Redesigning a Two-Helix Face Against a Homeobox Domain from Adineta ricciae

The target is a homeobox domain-containing protein from Adineta ricciae, and the binder is a minibinder of 74 residues.

Target sequence: MIDNIQYWNYLARCASALKQVEHRLTNEQIIYLNQYYTVKKTPSVSEIQLICAKFNMKGIWWLVDIEYWFCGRRLAEEEIQQRRRLAKKAAA

Starting binder sequence: MNSNEYLEEFKELADELKEALKSSGDEDMKERIRFALKMLKRYVKDFLDNGNVDEEEAEEMMRLLDEVEKELRQ

Structure prediction before any mutation:
């Protein structure tokens, strides 16, 4: 059985990585990533590499950071949707 | 561009993981390396499926990742 602590630690790292990655990006790059997200929420390997190339970023840690950004962005969307469901339930 | 270029870039990525493990072996770095290994295994599969690399090159890539995994366990 997979340890729930390991799974929650993974999710927490993805959620926090969104903010940490954005501190290393320009506003223009963040806008680009958010626009990309509206088109495709889970880019392919080659698409991640093209984004890194567009940003003039090389190396494993930029690939990891961009992968983390999309992971964290998806989790943020899920958290917003869960808050709406809970708020709707509380108001009923 | 060509398949040799994919393998050369992959070797550099794997080397970066080894260097990171040598410079910092704390648990946060190990978790980042585990994520990177999982990510790179997907990359190998996609490279092979898309024809970017052949089977011999994909096997070499996986061998490089196995080396990182062995060092991670030490």
């Amino acid at each position: 059985m997979i340890d729930n602590i390991q799974y929650w630690n993974y999710l927490a790292r993805c959620a926090s990585a969104l903010k940490q990655v954005e501190h290393r990006l320009t506003n223009e790059q963040i806008i680009y990533l958010n626009q990309y997200y509206t088109v495709k929420k889970t880019p392919s390997v080659s698409e991640i590499q093209l984004i890194c190339a567009k940003f003039n970023m090389k190396g494993i840690w930029w690939l990891v950071d961009i992968e983390y950004w999309f992971c964290g962005r998806r989790l943020a969307e899920e958290e917003i949707q869960q808050r709406r469901r809970l708020a709707k339930k509380a108001a009923a | 561009m060509n398949s040799n270029e994919y393998l050369e870039e992959f070797k550099e990525l794997a080397d970066e993981l080894k260097e990171a493990l040598k410079s910092s072996g704390d648990e946060d770095m190990k978790e980042r390396i585990r994520f990177a290994l999982k990510m790179l295994k997907r990359y190998v599969k996609d490279f092979l499926d898309n024809g970017n690399v052949d089977e011999e090159e994909a096997e070499e890539m996986m061998r490089l990742l196995d080396e990182v995994e062995k060092e991670l366990r030490q």

The structures and binding outcomes described here all come from a structure prediction model; none was measured in a laboratory.

The site lies mostly on target helices. Its middle is nonpolar, built from V45, I60, W61, L63 and V64, with G59 in a neighboring loop. Around this are polar and charged target residues: R13, S46, Q49, D65, E67 and Y68. The binder covers the site with two helices. From helix 1, L13, E16, L17 and A20 reach G59, I60, W61 and L63. From helix 2, F35, M39, L40 and Y43 cover much of the nonpolar middle, while R32 pairs with D65 and R42 with E67. Each design below is compared with the parent, the best design so far, and replaces it only if it is predicted to bind better.

The first design carries A20I+R32K+F35M+F47Q. In the parent, A20 touches W61, R32 also lies on W61 and forms a salt bridge with D65, F35 meets Y10, V64, E67 and Y68, and F47 rests against Q49. The design is predicted to bind far worse, and the parent stays. The model finds no dependable placement, so there are no new contacts to read. One possible reason is the extra bulk of isoleucine where small A20 met W61, but the four edits cannot be separated.

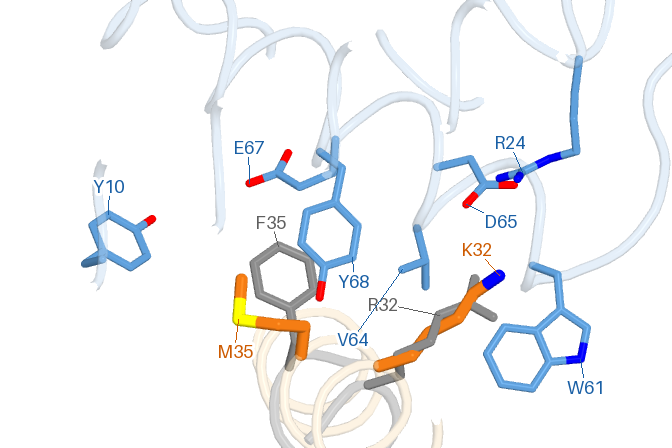
F35M and R32K near target residues Y10, W61, V64, D65, E67 and Y68, with the old side chains gray, the new ones orange and the target's residues blue. These views use one predicted model apiece and draw its polar contacts as dashes; the text counts only contacts that most of the models share.

The next design makes four edits on helix 2: A36L+L40Y+R42A+F47R. A36 and L40 both touch I60, R42 forms a salt bridge with E67, and F47 lies on Q49. This version, too, is predicted to bind far worse than the unchanged parent, again without a reliable pose. Alanine at 42 has no charge to offer E67, which may contribute, though any of the other edits could matter as much.

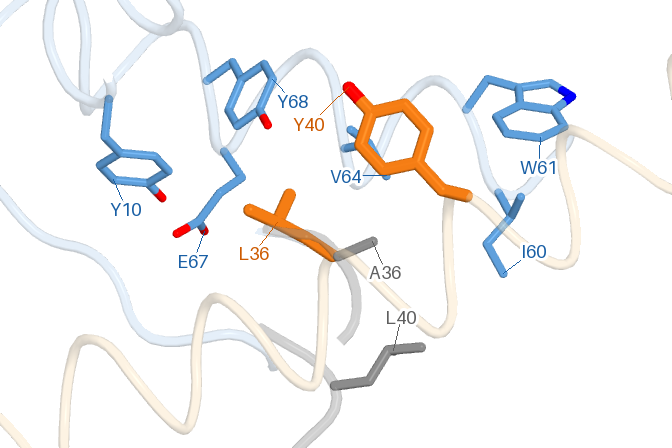
A36L and L40Y, shown with target residues I60, W61, V64, E67 and Y68.

L17Y+R32V changes one residue on each helix. L17 sits on I60 and W61; R32 touches W61 and pairs with D65. The prediction is much weaker binding, so the parent is kept. With no trustworthy pose, the cause stays open. Tyrosine is larger and more polar than leucine, and may fit less well against I60 and W61.

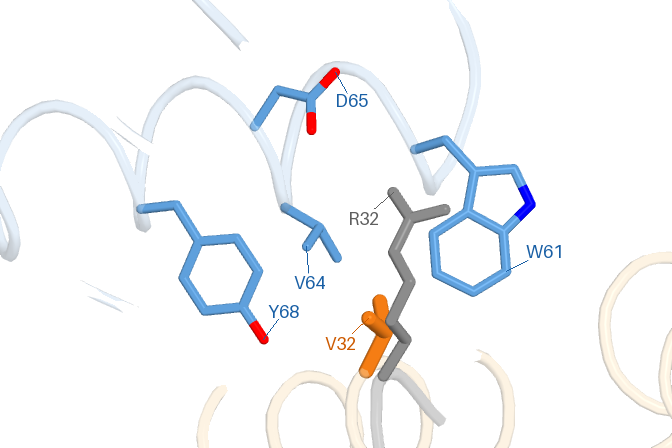
R32V laid onto the parent's pose, with target residues W61, V64, D65 and Y68.

E16L+L17D+Y43R+F47N comes next. The side chain of E16 hydrogen-bonds to the backbone of I60 and also touches G59; L17 covers I60 and W61; Y43 lies on V45 and L63 and hydrogen-bonds to E67; F47 meets Q49. Modelled binding is far worse, no pose can be relied on, and the parent carries on. L17D places a negative charge where a nonpolar side chain had met I60 and W61, a likely but unproven part of the loss.

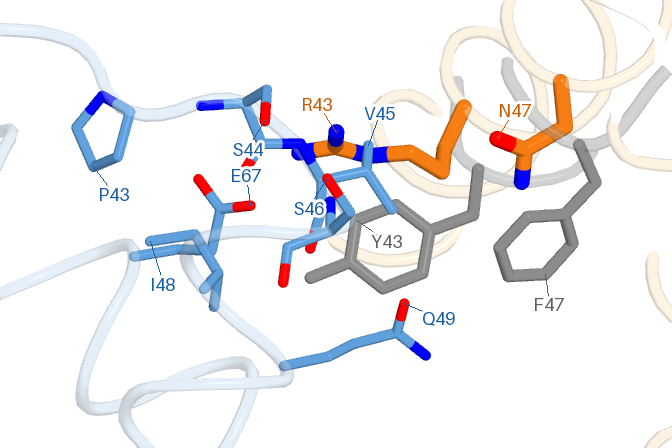
Y43R and F47N laid onto the parent's pose, near target residues V45, S46, Q49 and E67.

Another design combines E16R+F35H+A36G+L40F. E16 holds the backbone of I60, F35 spans Y10, V64, E67 and Y68, and A36 and L40 both touch I60. The set is predicted to bind far worse, leaving the parent in place. The model gives no clear view of the new side chains. E16R reverses the charge beside I60 and may cost that hydrogen bond, but the other three edits are equally open to suspicion.

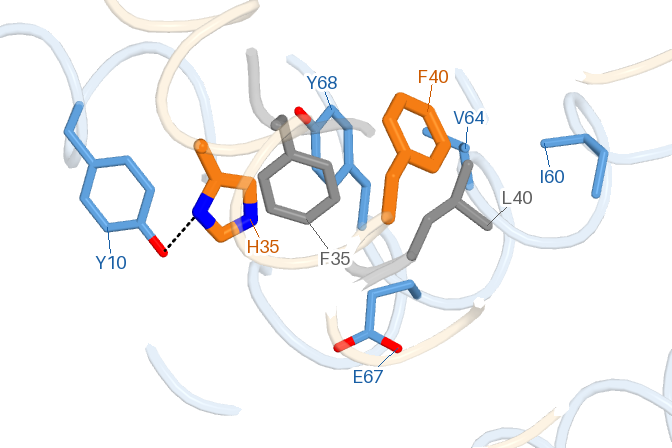
F35H and L40F, with target residues Y10, I60, V64, E67 and Y68.

R32Q+M39R is a smaller change. R32 contacts W61 and D65, while M39 nestles against L63, V64 and E67. Expected binding drops sharply, and the parent remains. Since the pose is uncertain, it is unknown whether R39 finds E67. A plausible reason is that arginine brings a charge to a place where methionine had met nonpolar L63 and V64.

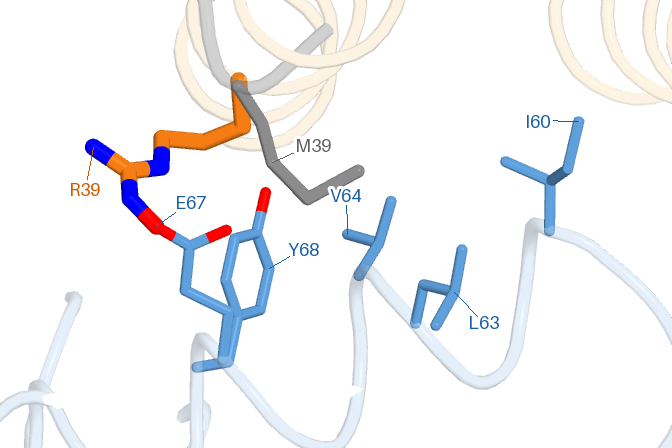
M39R beside target residues I60, L63, V64, E67 and Y68.

F35L+M39L swaps two nonpolar residues for another. F35 touches Y10, V64, E67 and Y68; M39 touches L63, V64 and E67. The design is predicted to bind about as well as the parent, which is therefore retained. L39 keeps all three of its predecessor's contacts, while L35 now meets R13 and Y68. Binder residue I33 gains W61, and R32 loses its salt bridge with D65. Both positions stay nonpolar, which may explain why so little changes.

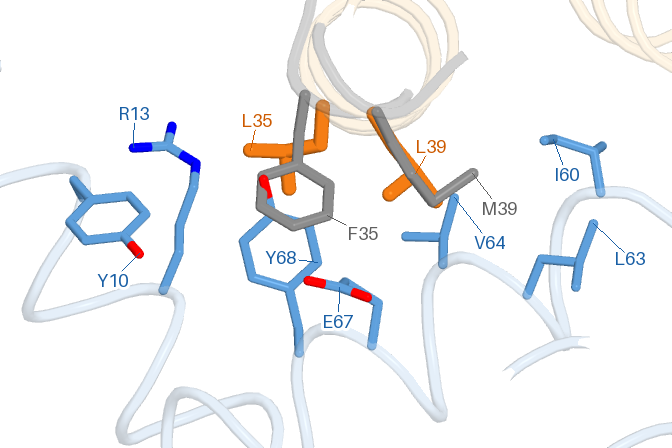
M39L and F35L, with target residues R13, L63, V64, E67 and Y68 among those drawn.

In E16V+R32H+A36F+F47H, the edits replace E16 and its hydrogen bond to I60, R32 and its contacts with W61 and D65, A36 on I60, and F47 on Q49. Binding is predicted to be far worse, and nothing is carried forward. No pose is firm enough to describe. Valine's side chain cannot form the hydrogen bond that E16 made, one likely loss among several possible ones.

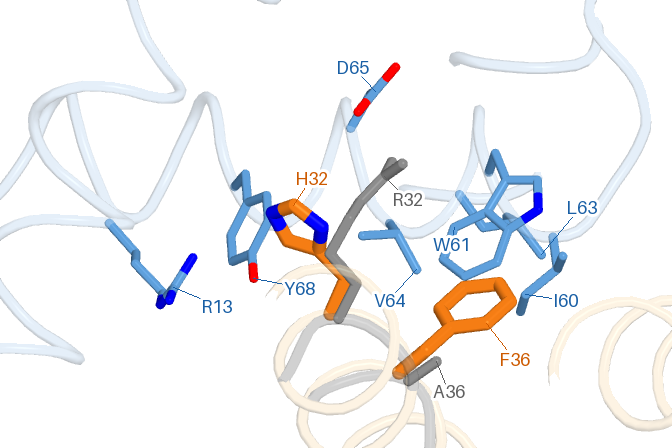
R32H and A36F laid onto the parent's pose, near target residues I60, W61, V64, D65 and Y68.

A20K+F35H alters a small contact and a large one: A20 touches W61, and F35 covers Y10, V64, E67 and Y68. The outcome is again a predicted loss of binding, and a large one, so the parent stands. The interface is not resolved with any certainty. Histidine is more polar than phenylalanine and may suit V64 poorly, although A20K could also be responsible.

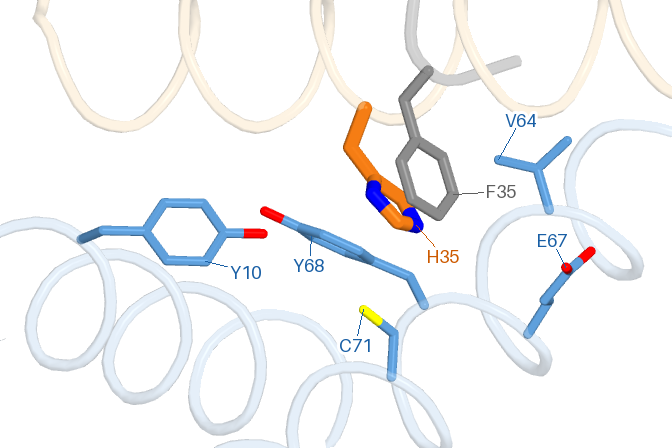
F35H beside target residues Y10, V64, E67 and Y68.

A20Y+A36W puts large aromatic residues in place of two alanines, A20 on W61 and A36 on I60. The model expects far poorer binding, and the parent does not change. It proposes no convincing arrangement for either ring. Sheer size is the simplest explanation, since both alanines lie between the helices' larger side chains and the target, but the edits were not tested apart.

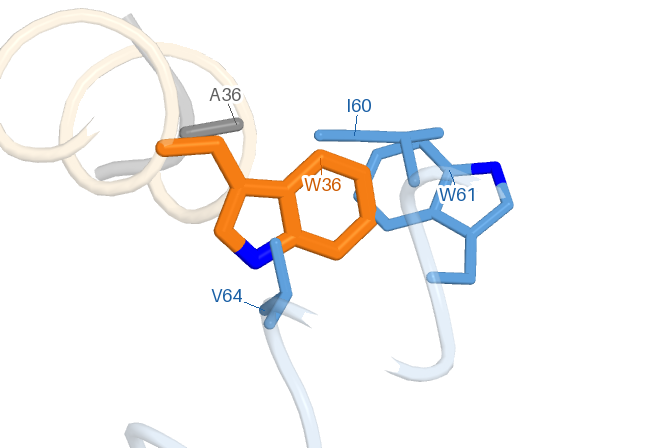
A36W laid onto the parent's pose, with target residues I60, W61 and V64.

F35M+Y43W changes two helix 2 residues that both touch the target: F35 meets Y10, V64, E67 and Y68, while Y43 meets V45 and L63 and hydrogen-bonds to E67. This design is predicted to bind better and becomes the new parent, with M35 and W43 carried forward. M35 now touches R13 and Y68, and its backbone hydrogen-bonds to Y68. W43 keeps V45 and L63 and adds Q49, but gives up the bond to E67. I33 reaches W61 and K38 reaches Y10, while L13 loses G59 and R32 loses its salt bridge with D65. Tryptophan's broad aromatic surface may help, though the share due to each edit is unknown.

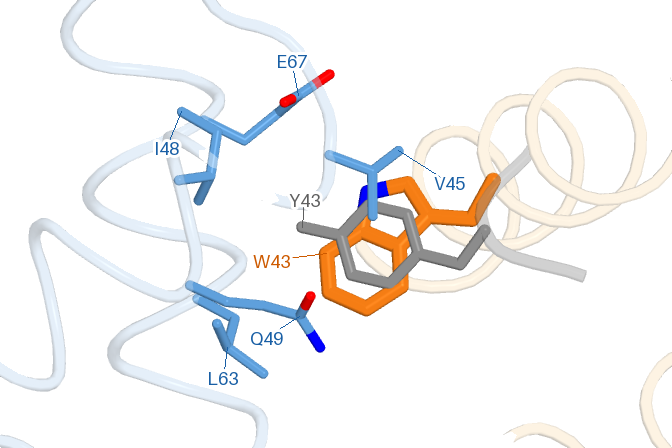
Y43W near target residues V45, Q49, L63 and E67.

From this new parent, E31N+R32K+L40F+D46R is built. E31 forms a salt bridge with R13, R32 lies on W61, L40 on I60 and D46 on V45. Binding is predicted to be far worse, so M35 and W43 remain the basis for what follows. The binder takes a different pose. N31 and K32 hold no lasting target contact; F40 touches I60 and W61, and R46 keeps V45 and pairs with E67. Those gains do not rescue the design. Uncharged asparagine cannot replace the salt bridge to R13, which may be part of the reason.

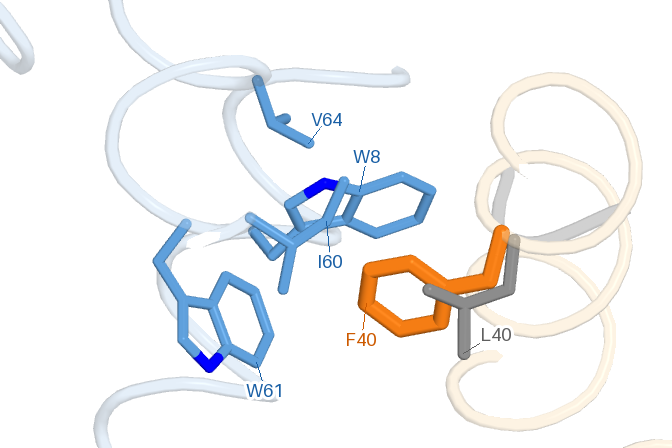
L40F, with the old binder laid onto the new pose, near target residues W8, I60, W61 and V64.

E16W+K38I follows. E16 hydrogen-bonds through its side chain to the backbone of I60 and touches G59, and K38 touches Y10. The predicted result is far worse, and the parent is kept. As the pose is unsettled, the fate of these contacts is unclear. Tryptophan is much larger than glutamate and lacks its charge, so a poor fit beside I60 is possible; the effect of K38I cannot be told apart.

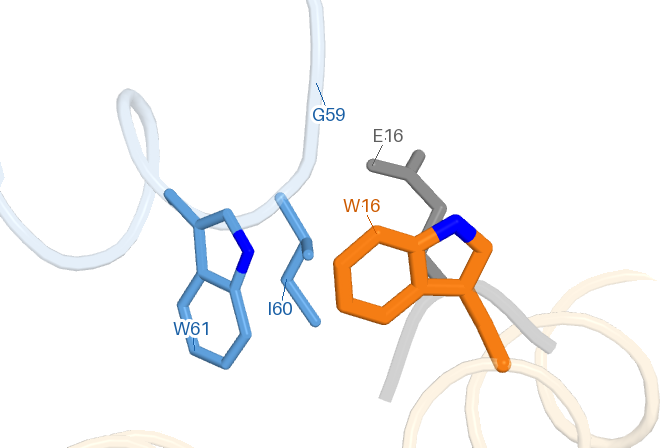
E16W beside target residues G59, I60 and W61.

M35D+W43Y alters both residues that set the parent apart from the starting binder. M35 touches R13 and Y68, and W43 touches V45, Q49 and L63. The design is predicted to bind far worse, so neither edit is kept. Yet D35 forms a salt bridge with R13 and a hydrogen bond to Y68, and Y43 retains all three of tryptophan's contacts. L13 regains G59, A36 meets I60 and M39 meets I48, while K38 loses Y10 and F47 loses V45. These contacts do not explain so large a drop.

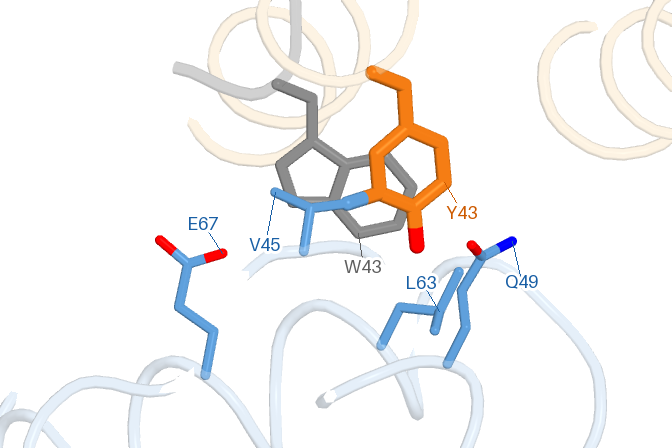
W43Y with target residues V45, Q49, L63 and E67.

E31G+M35K+L40I+F47M spans much of helix 2. E31 pairs with R13, M35 touches R13 and Y68, L40 lies on I60, and F47 on V45. Modelled binding is much worse, and the parent is unchanged. I40 still meets I60, but G31, K35 and M47 make no steady contact. A36 gains I60, M39 gains V45, and W43 hydrogen-bonds to S46 but loses L63; I33 and K38 lose W61 and Y10. Lysine at 35 has the same charge as nearby R13, so repulsion may contribute.

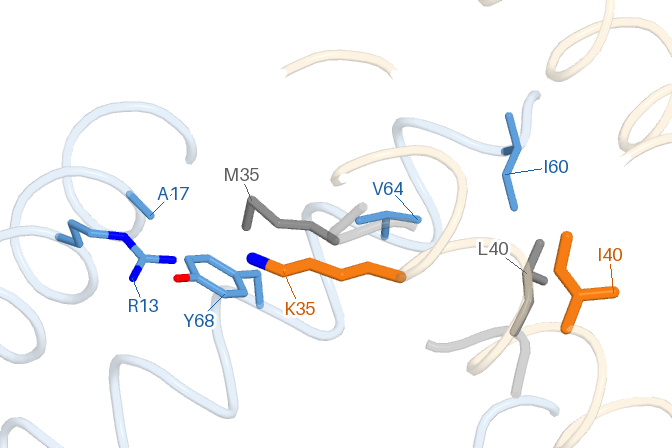
M35K and L40I, with target residues R13, I60, V64 and Y68.

L13W+W43M moves a tryptophan's bulk, in effect, from helix 2 to helix 1. L13 touches I60 and L63; W43 touches V45, Q49 and L63. The pair is predicted to bind worse, a plain loss rather than a large one, and the parent holds. W13 keeps I60 and L63, whereas M43 keeps only V45. R32 regains its salt bridge with D65, and E16 loses G59. Methionine has no aromatic ring, which may be why it covers less here.

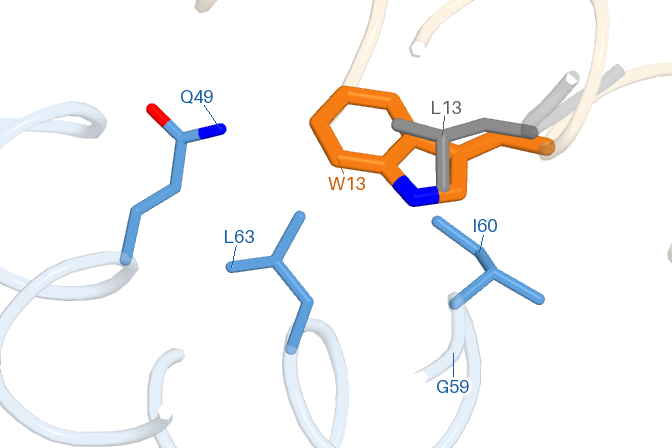
L13W near target residues Q49, G59, I60 and L63.

M35I+D46M exchanges M35, which meets R13 and Y68, and D46, which lies on V45. Binding is predicted to be far worse, so both original residues stay. The model offers no pose worth interpreting. Isoleucine is nonpolar, as methionine is, so polarity does not account for a problem at 35, and the contacts do not show which edit does the harm.

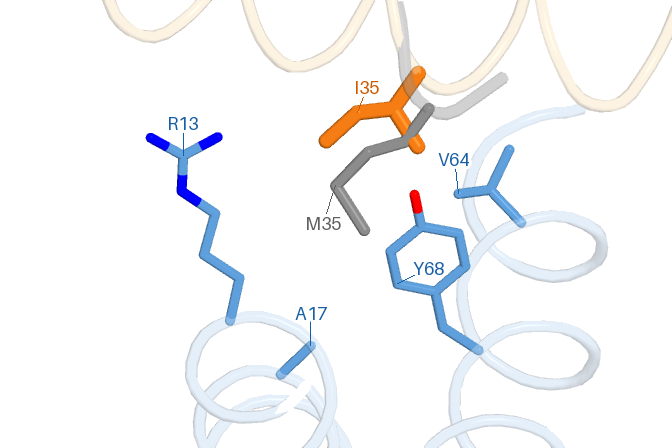
M35I with target residues R13, A17, V64 and Y68.

L13M+A36D+M39I+W43F edits both helices. L13 touches I60 and L63, A36 makes only marginal contact with I60, W61 and V64, M39 meets L63, V64 and E67, and W43 meets V45, Q49 and L63. The design is predicted to bind better, and all four edits are carried forward. The pose shifts. M13 touches I60 and W61; D36 lies on W61 and hydrogen-bonds to Y68 through both side chain and backbone; I39 meets V64, E67 and Y68; F43 meets V45, L63, V64 and E67. E9 takes over from E16 the bond to the backbone of I60, and Y6 hydrogen-bonds to Q49. Aspartate can offer Y68 a side-chain hydrogen bond that alanine cannot, a likely help, but the four edits were not separated.

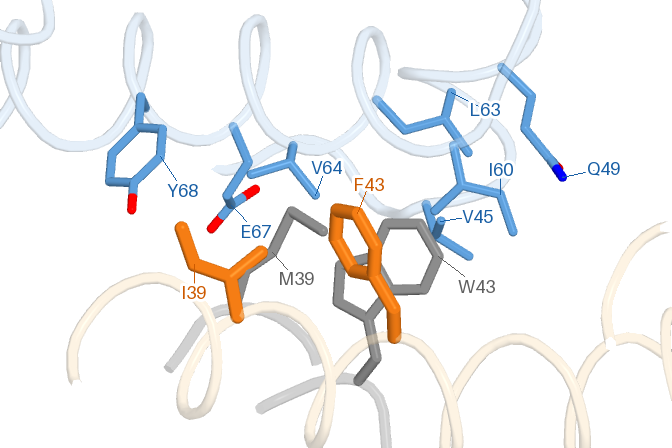
W43F and M39I beside target residues V45, Q49, L63, V64, E67 and Y68.

This is the best design of the series, predicted to bind far better than the starting binder. It differs from that binder by L13M+F35M+A36D+M39I+Y43F.

Final binder sequence: MNSNEYLEEFKEMADELKEALKSSGDEDMKERIRMDLKILKRFVKDFLDNGNVDEEEAEEMMRLLDEVEKELRQ

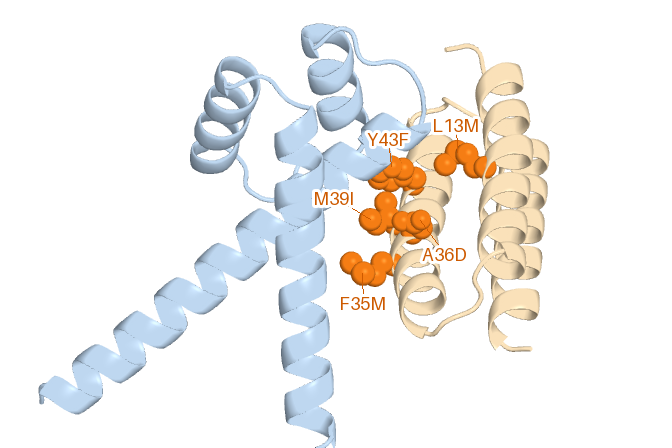
The whole final complex, with the target pale blue, the binder pale orange and the side chains that differ from the start as orange spheres.

What does this target want from a binder? The predictions favor a nonpolar strip along helix 2, facing V45, L63 and V64. Position 43 seems to want an aromatic residue: tryptophan and phenylalanine each appear in an improved design, while methionine and arginine appear in weaker ones. Position 39 suits leucine or isoleucine better than arginine. Position 35 accepts methionine or leucine, whereas histidine, aspartate and lysine all accompany large losses. So does isoleucine, which means that being nonpolar is not enough.

On helix 1, the predictions favor methionine at 13 and leucine at 17, against I60 and W61. They also favor keeping A20 small and E16 acidic, since every replacement tried at either position came with a large loss. The same holds for L40 and F47, and for E31, whose charge matches R13. R42, which pairs with E67, was changed only once, also with a large loss. Position 36 did poorly with glycine, leucine, phenylalanine and tryptophan, but aspartate there can bond to Y68.

Most of these edits were tested in groups, so each preference is provisional. R32 shows why: all its replacements sat in failing designs, yet its salt bridge with D65 vanished in a design predicted to improve. What the predictions advise against is bulk at position 20, charge in the nonpolar strip, and trust in a new contact for its own sake: D35 gained a salt bridge with R13 in a design still predicted to bind far worse.